Mutating a minibinder against a PqqD family protein

The target is a PqqD family protein from Acidipropionibacterium.

Target sequence: MRVRLNPPADTLSRDGEAILLYPGEAVRLAGISAEIVRLAVEPVTMEHLAHCLEARFGAPEHTSLIEALTAVIDALVSRRVLTLDPETT

Starting minibinder sequence: ELIIDIPKNPSAEEMKKIFRKLVSYVENLSEEDKKIVEELEKELEEIVEEGGGSEKAIALAIFKILKALEDVDPKIREEFEFTIIRFR

The two are predicted to dock like this:
């Protein structure tokens, strides 16, 4: 499974913050979410995201990294910031 | 996550309501921090009252306010770190 940033009309990035401008919407992301969208400009696997996030932020104390990542990805997909690339079965 | 719905061509009064909602997330606001927050409110209202407030300019002003509020009260960072502004 791969994820990709839904391409915005404009992007502003600084100091761990990403601002994405869409027609009629503006999205502010910080922390882990900002890094995810930075990495997902091109399609990227969950495994690659987990590796990069662990390297930058360390492992979470009370949950698995994959569980935490999945929750963030689901939220970003539900808001159309990310899209999932469906794999053929 | 925080979702902010803004009407098209918002009035200064509508933006004041949005500002008050955002500030309501903060539990403690020193007099020094109140001055900083009040200056940001003025900036936001001026953008709208100049009659040329673009959606980009309004959104960036609001995101500047969110950042300032997080710096005042770090407990609200989780609420503000995923924010969507929708112009309706």
């Amino acid at each position: 499974m791969r994820v990709r940033l839904n391409p915005p009309a404009d992007t502003l990035s600084r100091d761990g913050e990403a601002i994405l401008l869409y027609p009629g919407e503006a999205v502010r992301l910080a922390g882990i979410s900002a890094e995810i969208v930075r990495l997902a400009v091109e399609p990227v696997t969950m495994e690659h995201l987990a590796h990069c996030l662990e390297a930058r932020f360390g492992a979470p104390e009370h949950t698995s990294l994959i569980e935490a990542l999945t929750a963030v990805i689901d939220a970003l997909v539900s808001r159309r910031v990310l899209t999932l690339d469906p794999e053929t079965t | 996550e925080l979702i902010i719905d803004i009407p098209k061509n918002p009035s200064a009064e509508e933006m004041k309501k949005i500002f008050r909602k955002l500030v309501s997330y903060v539990e403690n606001l020193s007099e020094e921090d109140k001055k900083i927050v009040e200056e940001l409110e003025k900036e936001l209202e001026e953008i709208v009252e100049e009659g040329g407030g673009s959606e980009k300019a309004i959104a960036l002003a609001i995101f500047k306010i969110l950042k300032a509020l997080e710096d005042v009260d770090p407990k609200i960072r989780e609420e503000f770190e995923f924010t969507i502004i929708r112009f309706r």

All structures and effects described here were predicted by computation and judged at the binding interface; none was measured.

Variant 1. With the starting binder as the baseline, isoleucine 36 was changed to glutamate, valine 37 to leucine and lysine 67 to arginine. Predicted binding was essentially unchanged, and the baseline was kept. Positions 36 and 37 had no lasting contact with the target. Arg67, on the binder's third helix, gained a salt bridge to the target's Glu17 but lay near its Arg14 and Arg28, so attraction and repulsion may have cancelled.

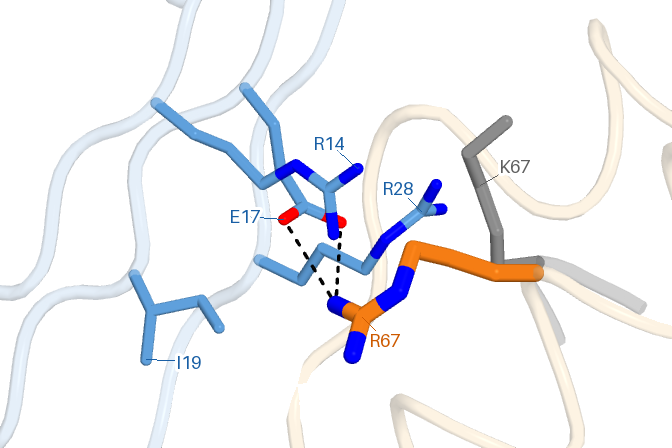
Lysine 67 to arginine, with the old side chain in gray, the new in orange, and target Arg14, Glu17, Ile19 and Arg28 in blue. Only one of the repeated predictions is pictured each time, with dashes for its possible hydrogen bonds; the text follows the consensus of the predictions, so the two can differ.

Variant 2. Lysine 67 became phenylalanine, glutamate 70 became valine and threonine 83 became isoleucine. The calculation strongly disfavored this variant. Phe67 and Ile83 both lay against the target's Arg28, but Val70 could not replace the salt bridge from Glu70 to that arginine. Nonpolar contact was probably a poor exchange for a charge partner.

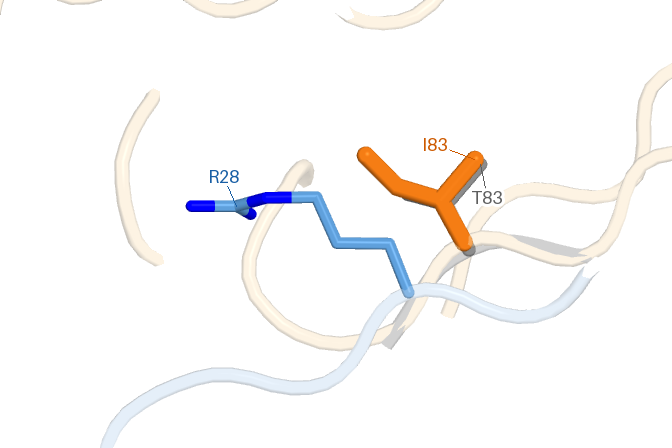
Threonine 83 to isoleucine, beside target Arg28.

Variant 3. Phenylalanine 63 was mutated to tryptophan, glutamate 70 to lysine and phenylalanine 80 to glutamate. Predicted affinity decreased sharply. Phe63 had covered the target's Ile19, Ala26, Val27 and Arg28; the larger tryptophan left Ala26 and Val27 and reached toward Leu12, Arg14 and Glu17. Lys70 paired with the target's Glu17 but put a positive charge beside Arg28. Either change could have been costly, whereas position 80 kept its backbone hydrogen bond to Arg28.

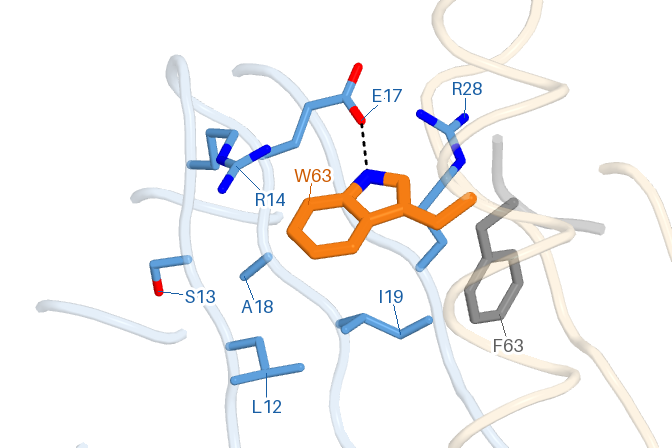
Phenylalanine 63 to tryptophan, among target Leu12, Arg14, Glu17, Ile19 and Arg28.

Variant 4. Leucine 60 to asparagine, leucine 66 to isoleucine and glutamate 81 to asparagine were predicted to be tolerated, though without a gain that would replace the baseline. Asn60 gave up contact with the target's Ile19 but hydrogen-bonded to Arg14. Ile66 settled against the target's Arg28, and Asn81 added a hydrogen bond to the backbone of Ala30. These gains may have offset the packing lost at position 60 and elsewhere.

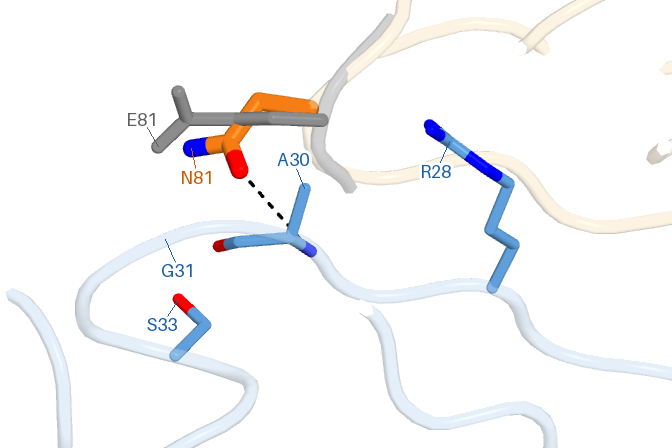
Glutamate 81 to asparagine, near target Arg28, Ala30, Gly31 and Ser33.

Variant 5. Glutamate 1 was changed to isoleucine, alanine 59 to valine and arginine 86 to lysine. Together they were predicted to be very damaging. The binder's N-terminus lost its salt bridge to the target's Arg79, and Lys86 lacked the old contact with Glu25. Val59 pressed against the target's Ala26, while nearby Lys56 and Leu60 lost contact with target Leu21 and Leu12, respectively. The added bulk may have displaced the binder's helix.

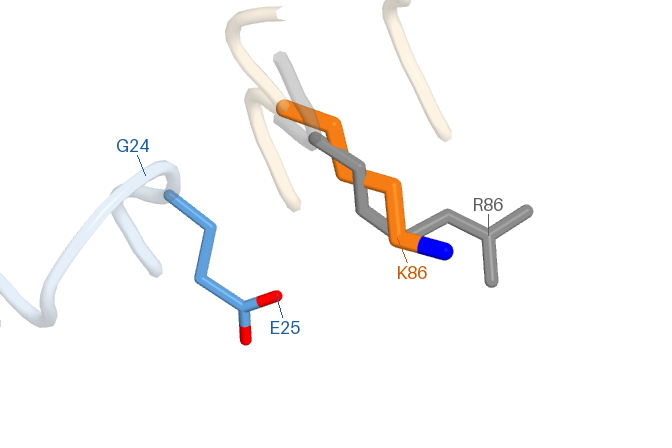
Arginine 86 to lysine, beside target Gly24 and Glu25.

Variant 6. Isoleucine 3 became alanine, phenylalanine 82 became tyrosine and phenylalanine 87 became valine. Predicted binding was greatly reduced, and the binder could not be placed reliably. In the baseline, Ile3 touched the target's Arg79, Phe87 touched Gly24, and Phe82 sat among Val27, Leu29, Ala75, Leu76 and Arg79. A hydroxyl may suit that largely nonpolar site poorly, though shrinking the other side chains could also have mattered.

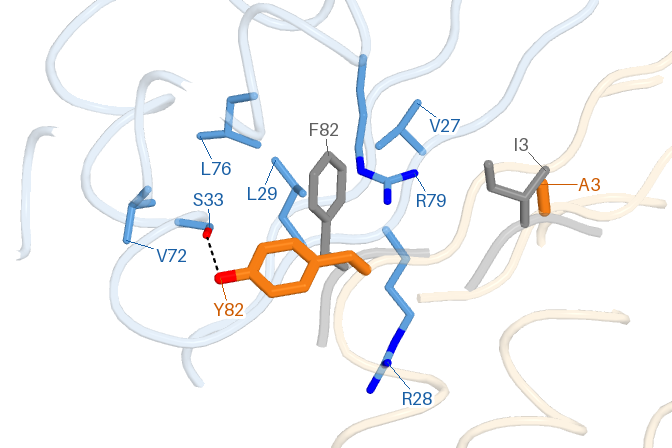
Phenylalanine 82 to tyrosine and isoleucine 3 to alanine, with target Val27, Leu29, Leu76 and Arg79.

Variant 7. Glutamate 55 to arginine, phenylalanine 63 to leucine and phenylalanine 80 to histidine were computed to be highly unfavorable. No dependable binding arrangement emerged, so only the old contacts offered clues. Glu55 had merely grazed the target, and Phe80 had bonded through its backbone. Removal of the broad Phe63 ring from the target's strands was therefore a plausible cause.

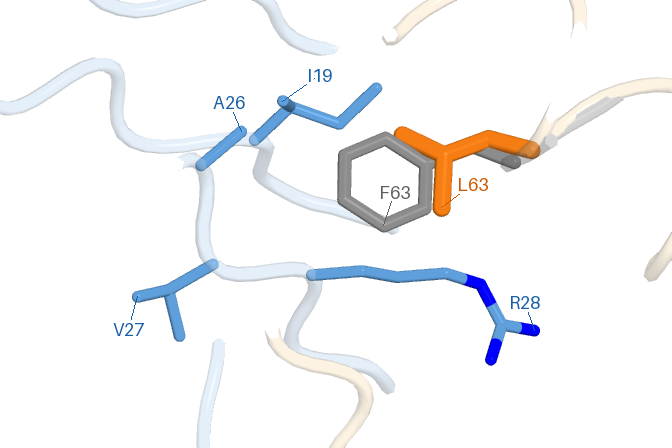
Phenylalanine 63 to leucine, with target Ile19, Ala26, Val27 and Arg28.

Variant 8. Isoleucine 3 was mutated to histidine, phenylalanine 63 to valine, and both glutamate 81 and isoleucine 84 to tryptophan. Predicted affinity fell steeply, and the binder's position was uncertain. Valine offered much less surface than Phe63. Meanwhile, bulky rings were placed along the segment that had paired with the target's strand, one of them where Ile84 had fitted against target Val27 and Arg79. Both lost packing and crowding were possible.

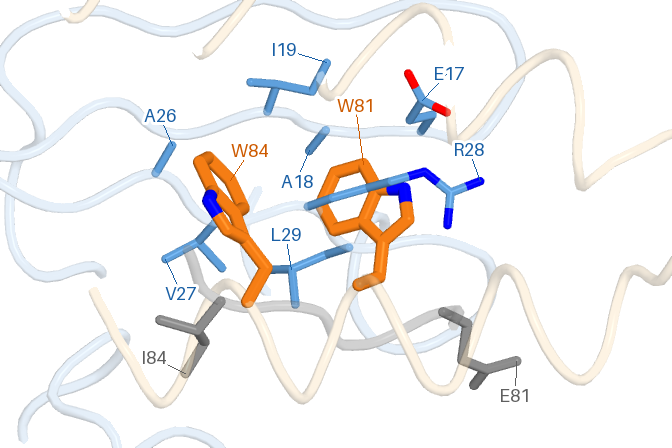
Glutamate 81 and isoleucine 84 to tryptophan, overlaid on the baseline's pose, with target Ile19 and Ala26 through Leu29.

Variant 9. Leucine 60 became phenylalanine, glutamate 70 aspartate, glutamate 81 arginine and phenylalanine 82 leucine. The calculation disfavored the combination. Phe60 lost the target's Leu12, and Asp70 kept the bridge to Arg28 but lay near the like-charged Glu17. Arg81 retained its backbone bond to the target's Ala30, while Leu82 reached only Leu29 and Leu76. The binder's Phe80 also lost its hydrogen bond to Arg28. No single loss could be blamed.

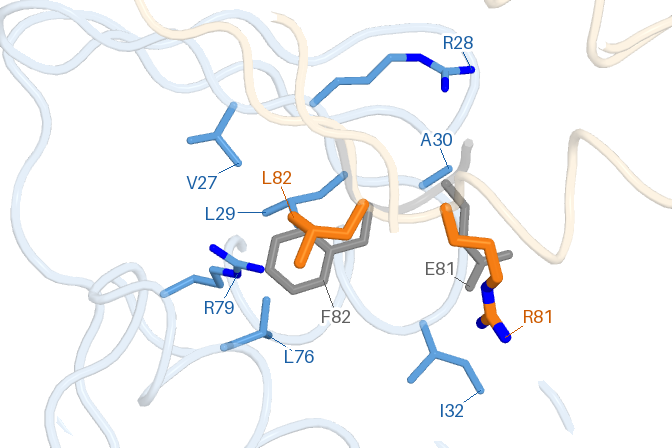
Phenylalanine 82 to leucine and glutamate 81 to arginine, with target Val27, Leu29, Ala30, Leu76 and Arg79.

Variant 10. Isoleucine 3 to valine, glutamate 81 to alanine and arginine 86 to lysine left predicted binding about the same, and the baseline stood. Val3 only brushed the target's Arg79, and Lys86 again lacked contact with Glu25. Ala81 preserved the bond to the target's Ala30, which requires only backbone atoms. Since Lys86 was tolerated here, the mutations at positions 1 and 59 became the likelier explanations for variant 5.

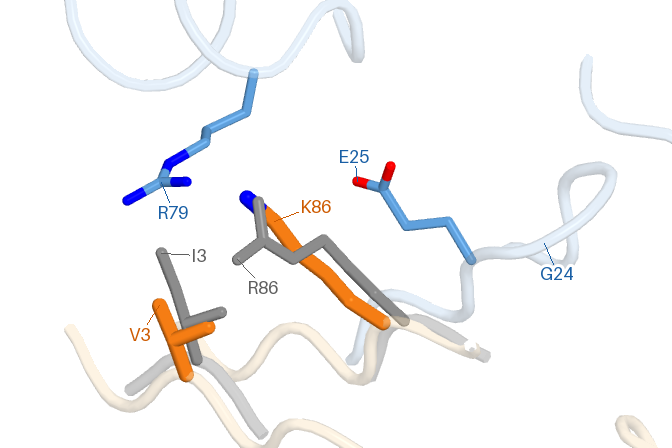
Arginine 86 to lysine and isoleucine 3 to valine, with target Gly24, Glu25 and Arg79.

Variant 11. Phenylalanine 63 was changed to tyrosine, glutamate 81 to arginine and threonine 83 to valine. Predicted affinity decreased. Tyr63 hydrogen-bonded to the target's Glu17 and still touched Ile19, but no longer covered Ala26, Val27 or Arg28. Positions 81 and 83 kept their backbone bonds. As with tryptophan, a polar group may have drawn the ring away from a better site, although Arg81 had also appeared in the disfavored variant 9.

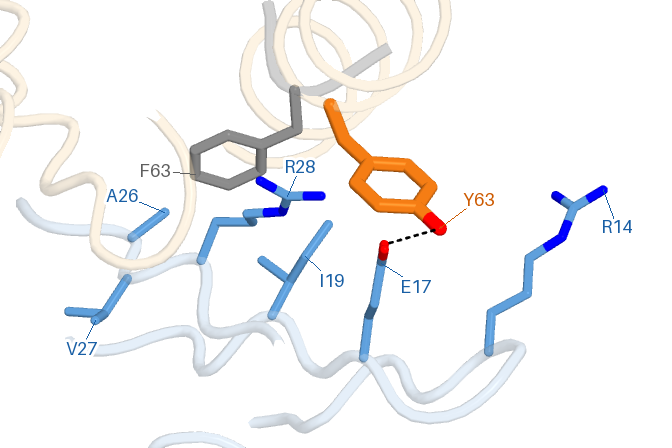
Phenylalanine 63 to tyrosine, with target Glu17, Ile19, Ala26, Val27 and Arg28.

Variant 12. Glutamate 70 became alanine, phenylalanine 82 tyrosine, isoleucine 84 leucine and phenylalanine 87 methionine. These mutations were predicted to be severely damaging, and the modelled complex was unreliable. Alanine removed the charge that had paired with the target's Arg28. As in variant 6, Tyr82 came with a replacement of Phe87, so their effects could not be separated.

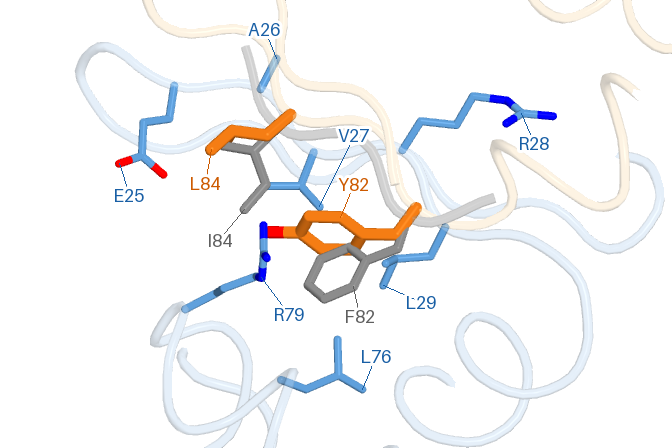
Phenylalanine 82 to tyrosine and isoleucine 84 to leucine, with target Val27, Leu29, Leu76 and Arg79.

Variant 13. Glutamate 70 was mutated to glutamine, threonine 83 to phenylalanine, isoleucine 84 to leucine and isoleucine 85 to lysine. Predicted binding was much reduced, with no trustworthy placement of the binder. Neutral glutamine could not form the salt bridge to the target's Arg28. The other mutations removed consecutive beta-branched residues, which generally favor strands, and may have weakened the backbone pairing with the target's Ala26 and Arg28.

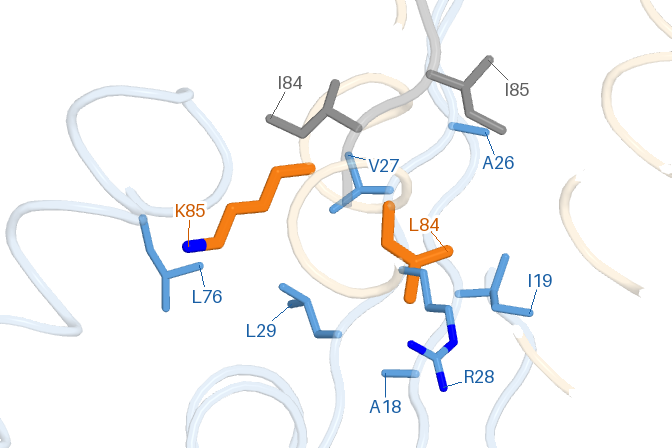
Isoleucine 84 to leucine and isoleucine 85 to lysine, overlaid on the baseline's pose, with target Ile19 and Ala26 through Leu29.

Variant 14. Glutamate 1 to aspartate, glutamate 55 to glutamine, phenylalanine 63 to glutamine and phenylalanine 87 to asparagine were heavily disfavored by the calculation. Their contacts could not be established. Polar amides replaced the rings that had rested on the target's Ile19 region and on Gly24, and the loss of nonpolar surface probably mattered more than the milder changes at positions 1 and 55.

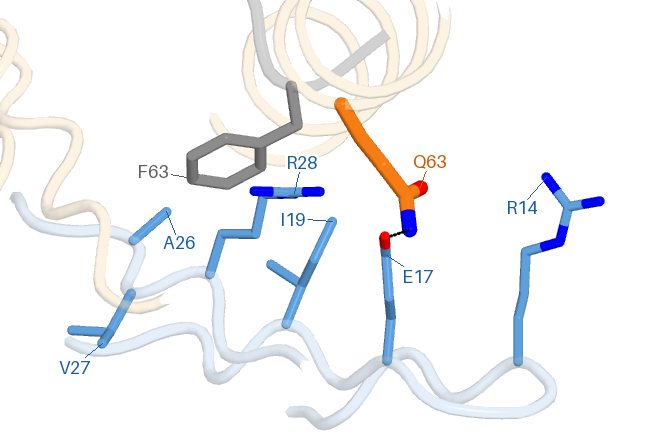
Phenylalanine 63 to glutamine, with target Glu17, Ile19, Ala26, Val27 and Arg28.

Variant 15. Leucine 60 became methionine, phenylalanine 80 arginine and glutamate 81 serine. The result was computed to be markedly unfavorable. Met60 preserved the contacts with the target's Leu12 and Ile19. However, Arg80 lost the backbone hydrogen bond to the target's Arg28, and Ser81 no longer bonded to Ala30. The junction between the binder's fourth helix and its pairing strand had apparently pulled away.

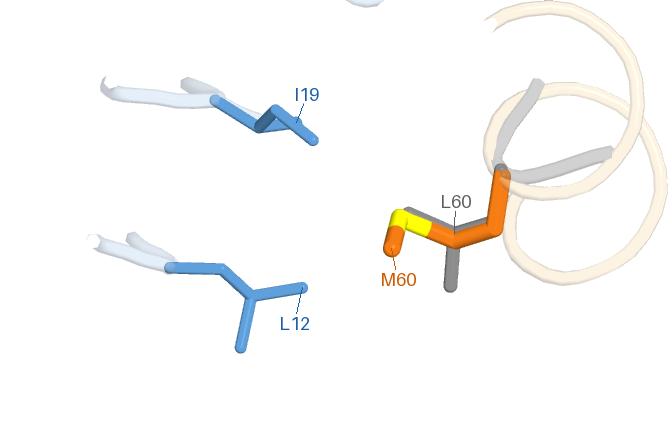
Leucine 60 to methionine, beside target Leu12 and Ile19.

Variant 16. Leucine 66 was changed to valine, lysine 67 to arginine and glutamate 81 to aspartate. Predicted binding was improved, and this variant became the baseline. Val66 rested against the target's Arg28, which Leu66 had only skimmed. Asp81 kept the backbone bond to the target's Ala30 and fitted more closely against it, while Arg67 again bridged to Glu17. Because Arg67 had brought no net gain in variant 1, the closer packing or the combination may have been responsible.

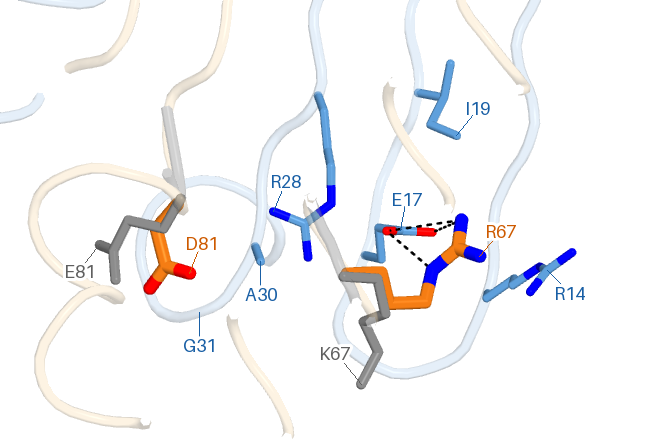
Glutamate 81 to aspartate and lysine 67 to arginine, with target Arg14, Glu17, Arg28 and Ala30.

Variant 17. On the new baseline, methionine 15 became leucine, glutamate 50 lysine, aspartate 81 glutamate and phenylalanine 82 isoleucine. Predicted affinity increased, and the mutations were retained. Positions 15 and 50 made no persistent target contact. Ile82 touched only the target's Leu29 and Leu76, while the restored Glu81 now hydrogen-bonded to the backbone and side chain of Ser33. The smaller neighbor may have let Glu81 reach this site. Yet Leu82 had made the same contacts as Ile82 in the disfavored variant 9, so shape or the accompanying mutations presumably mattered.

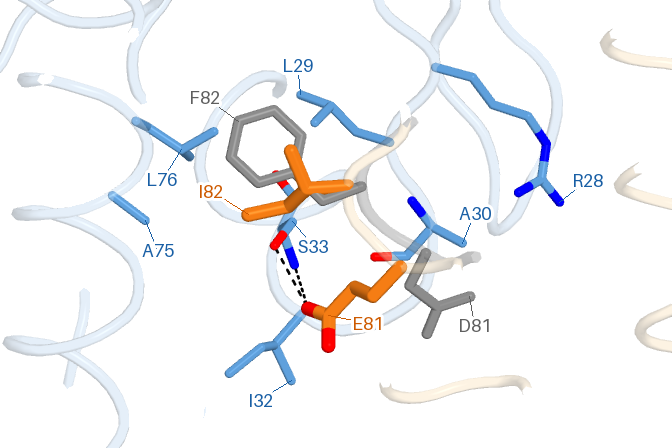
Phenylalanine 82 to isoleucine and aspartate 81 to glutamate, with target Leu29, Ala30, Ser33 and Leu76.

Variant 17 was the best design overall, with a confidently predicted interface. It differed from the starting binder by Leu15, Lys50, Val66, Arg67 and Ile82.

Final sequence: ELIIDIPKNPSAEELKKIFRKLVSYVENLSEEDKKIVEELEKELEEIVEKGGGSEKAIALAIFKIVRALEDVDPKIREEFEITIIRFR

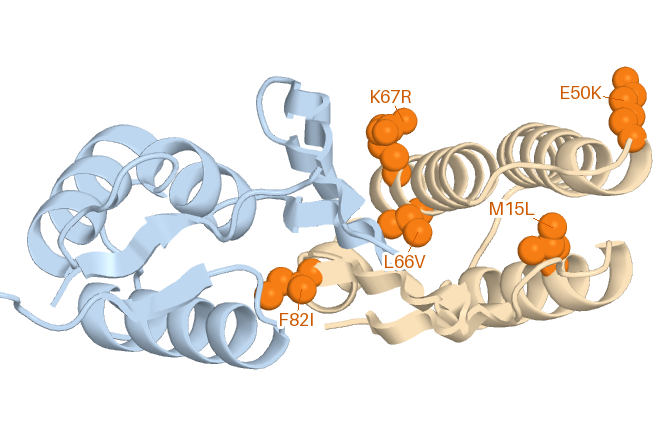
The final complex, with the target in pale blue, the binder in pale orange and side chains that differ from the start as orange spheres.

Although mutations were always combined, the predictions favored a consistent design. Its foundation was backbone pairing of binder residues 81, 83, 85 and 87 with the target's Ala30, Arg28, Ala26 and Gly24, supported by beta-branched side chains at positions 83 to 85 and by Phe87. Beside this strand, the predictions favored phenylalanine at 63 over the target's Ile19 and Ala26 through Arg28, and a nonpolar residue at 82 against Leu29 and Leu76. Isoleucine served there in the best design, alongside a Glu81 that reached the target's Ser33.

Around this core, the favored design offered Glu70 and the compact Val66 to the target's Arg28, Glu1 to Arg79, Lys56 to Asp10 and Arg67 to Glu17. Conservative changes at binder positions 3 and 86, and asparagine at 60, could be tolerated. The predictions argued against replacing Phe63, Glu70, Phe80 or Phe87, putting tyrosine at 82, or placing arginine or tryptophan at 81, since every variant that did so was computed to bind less well.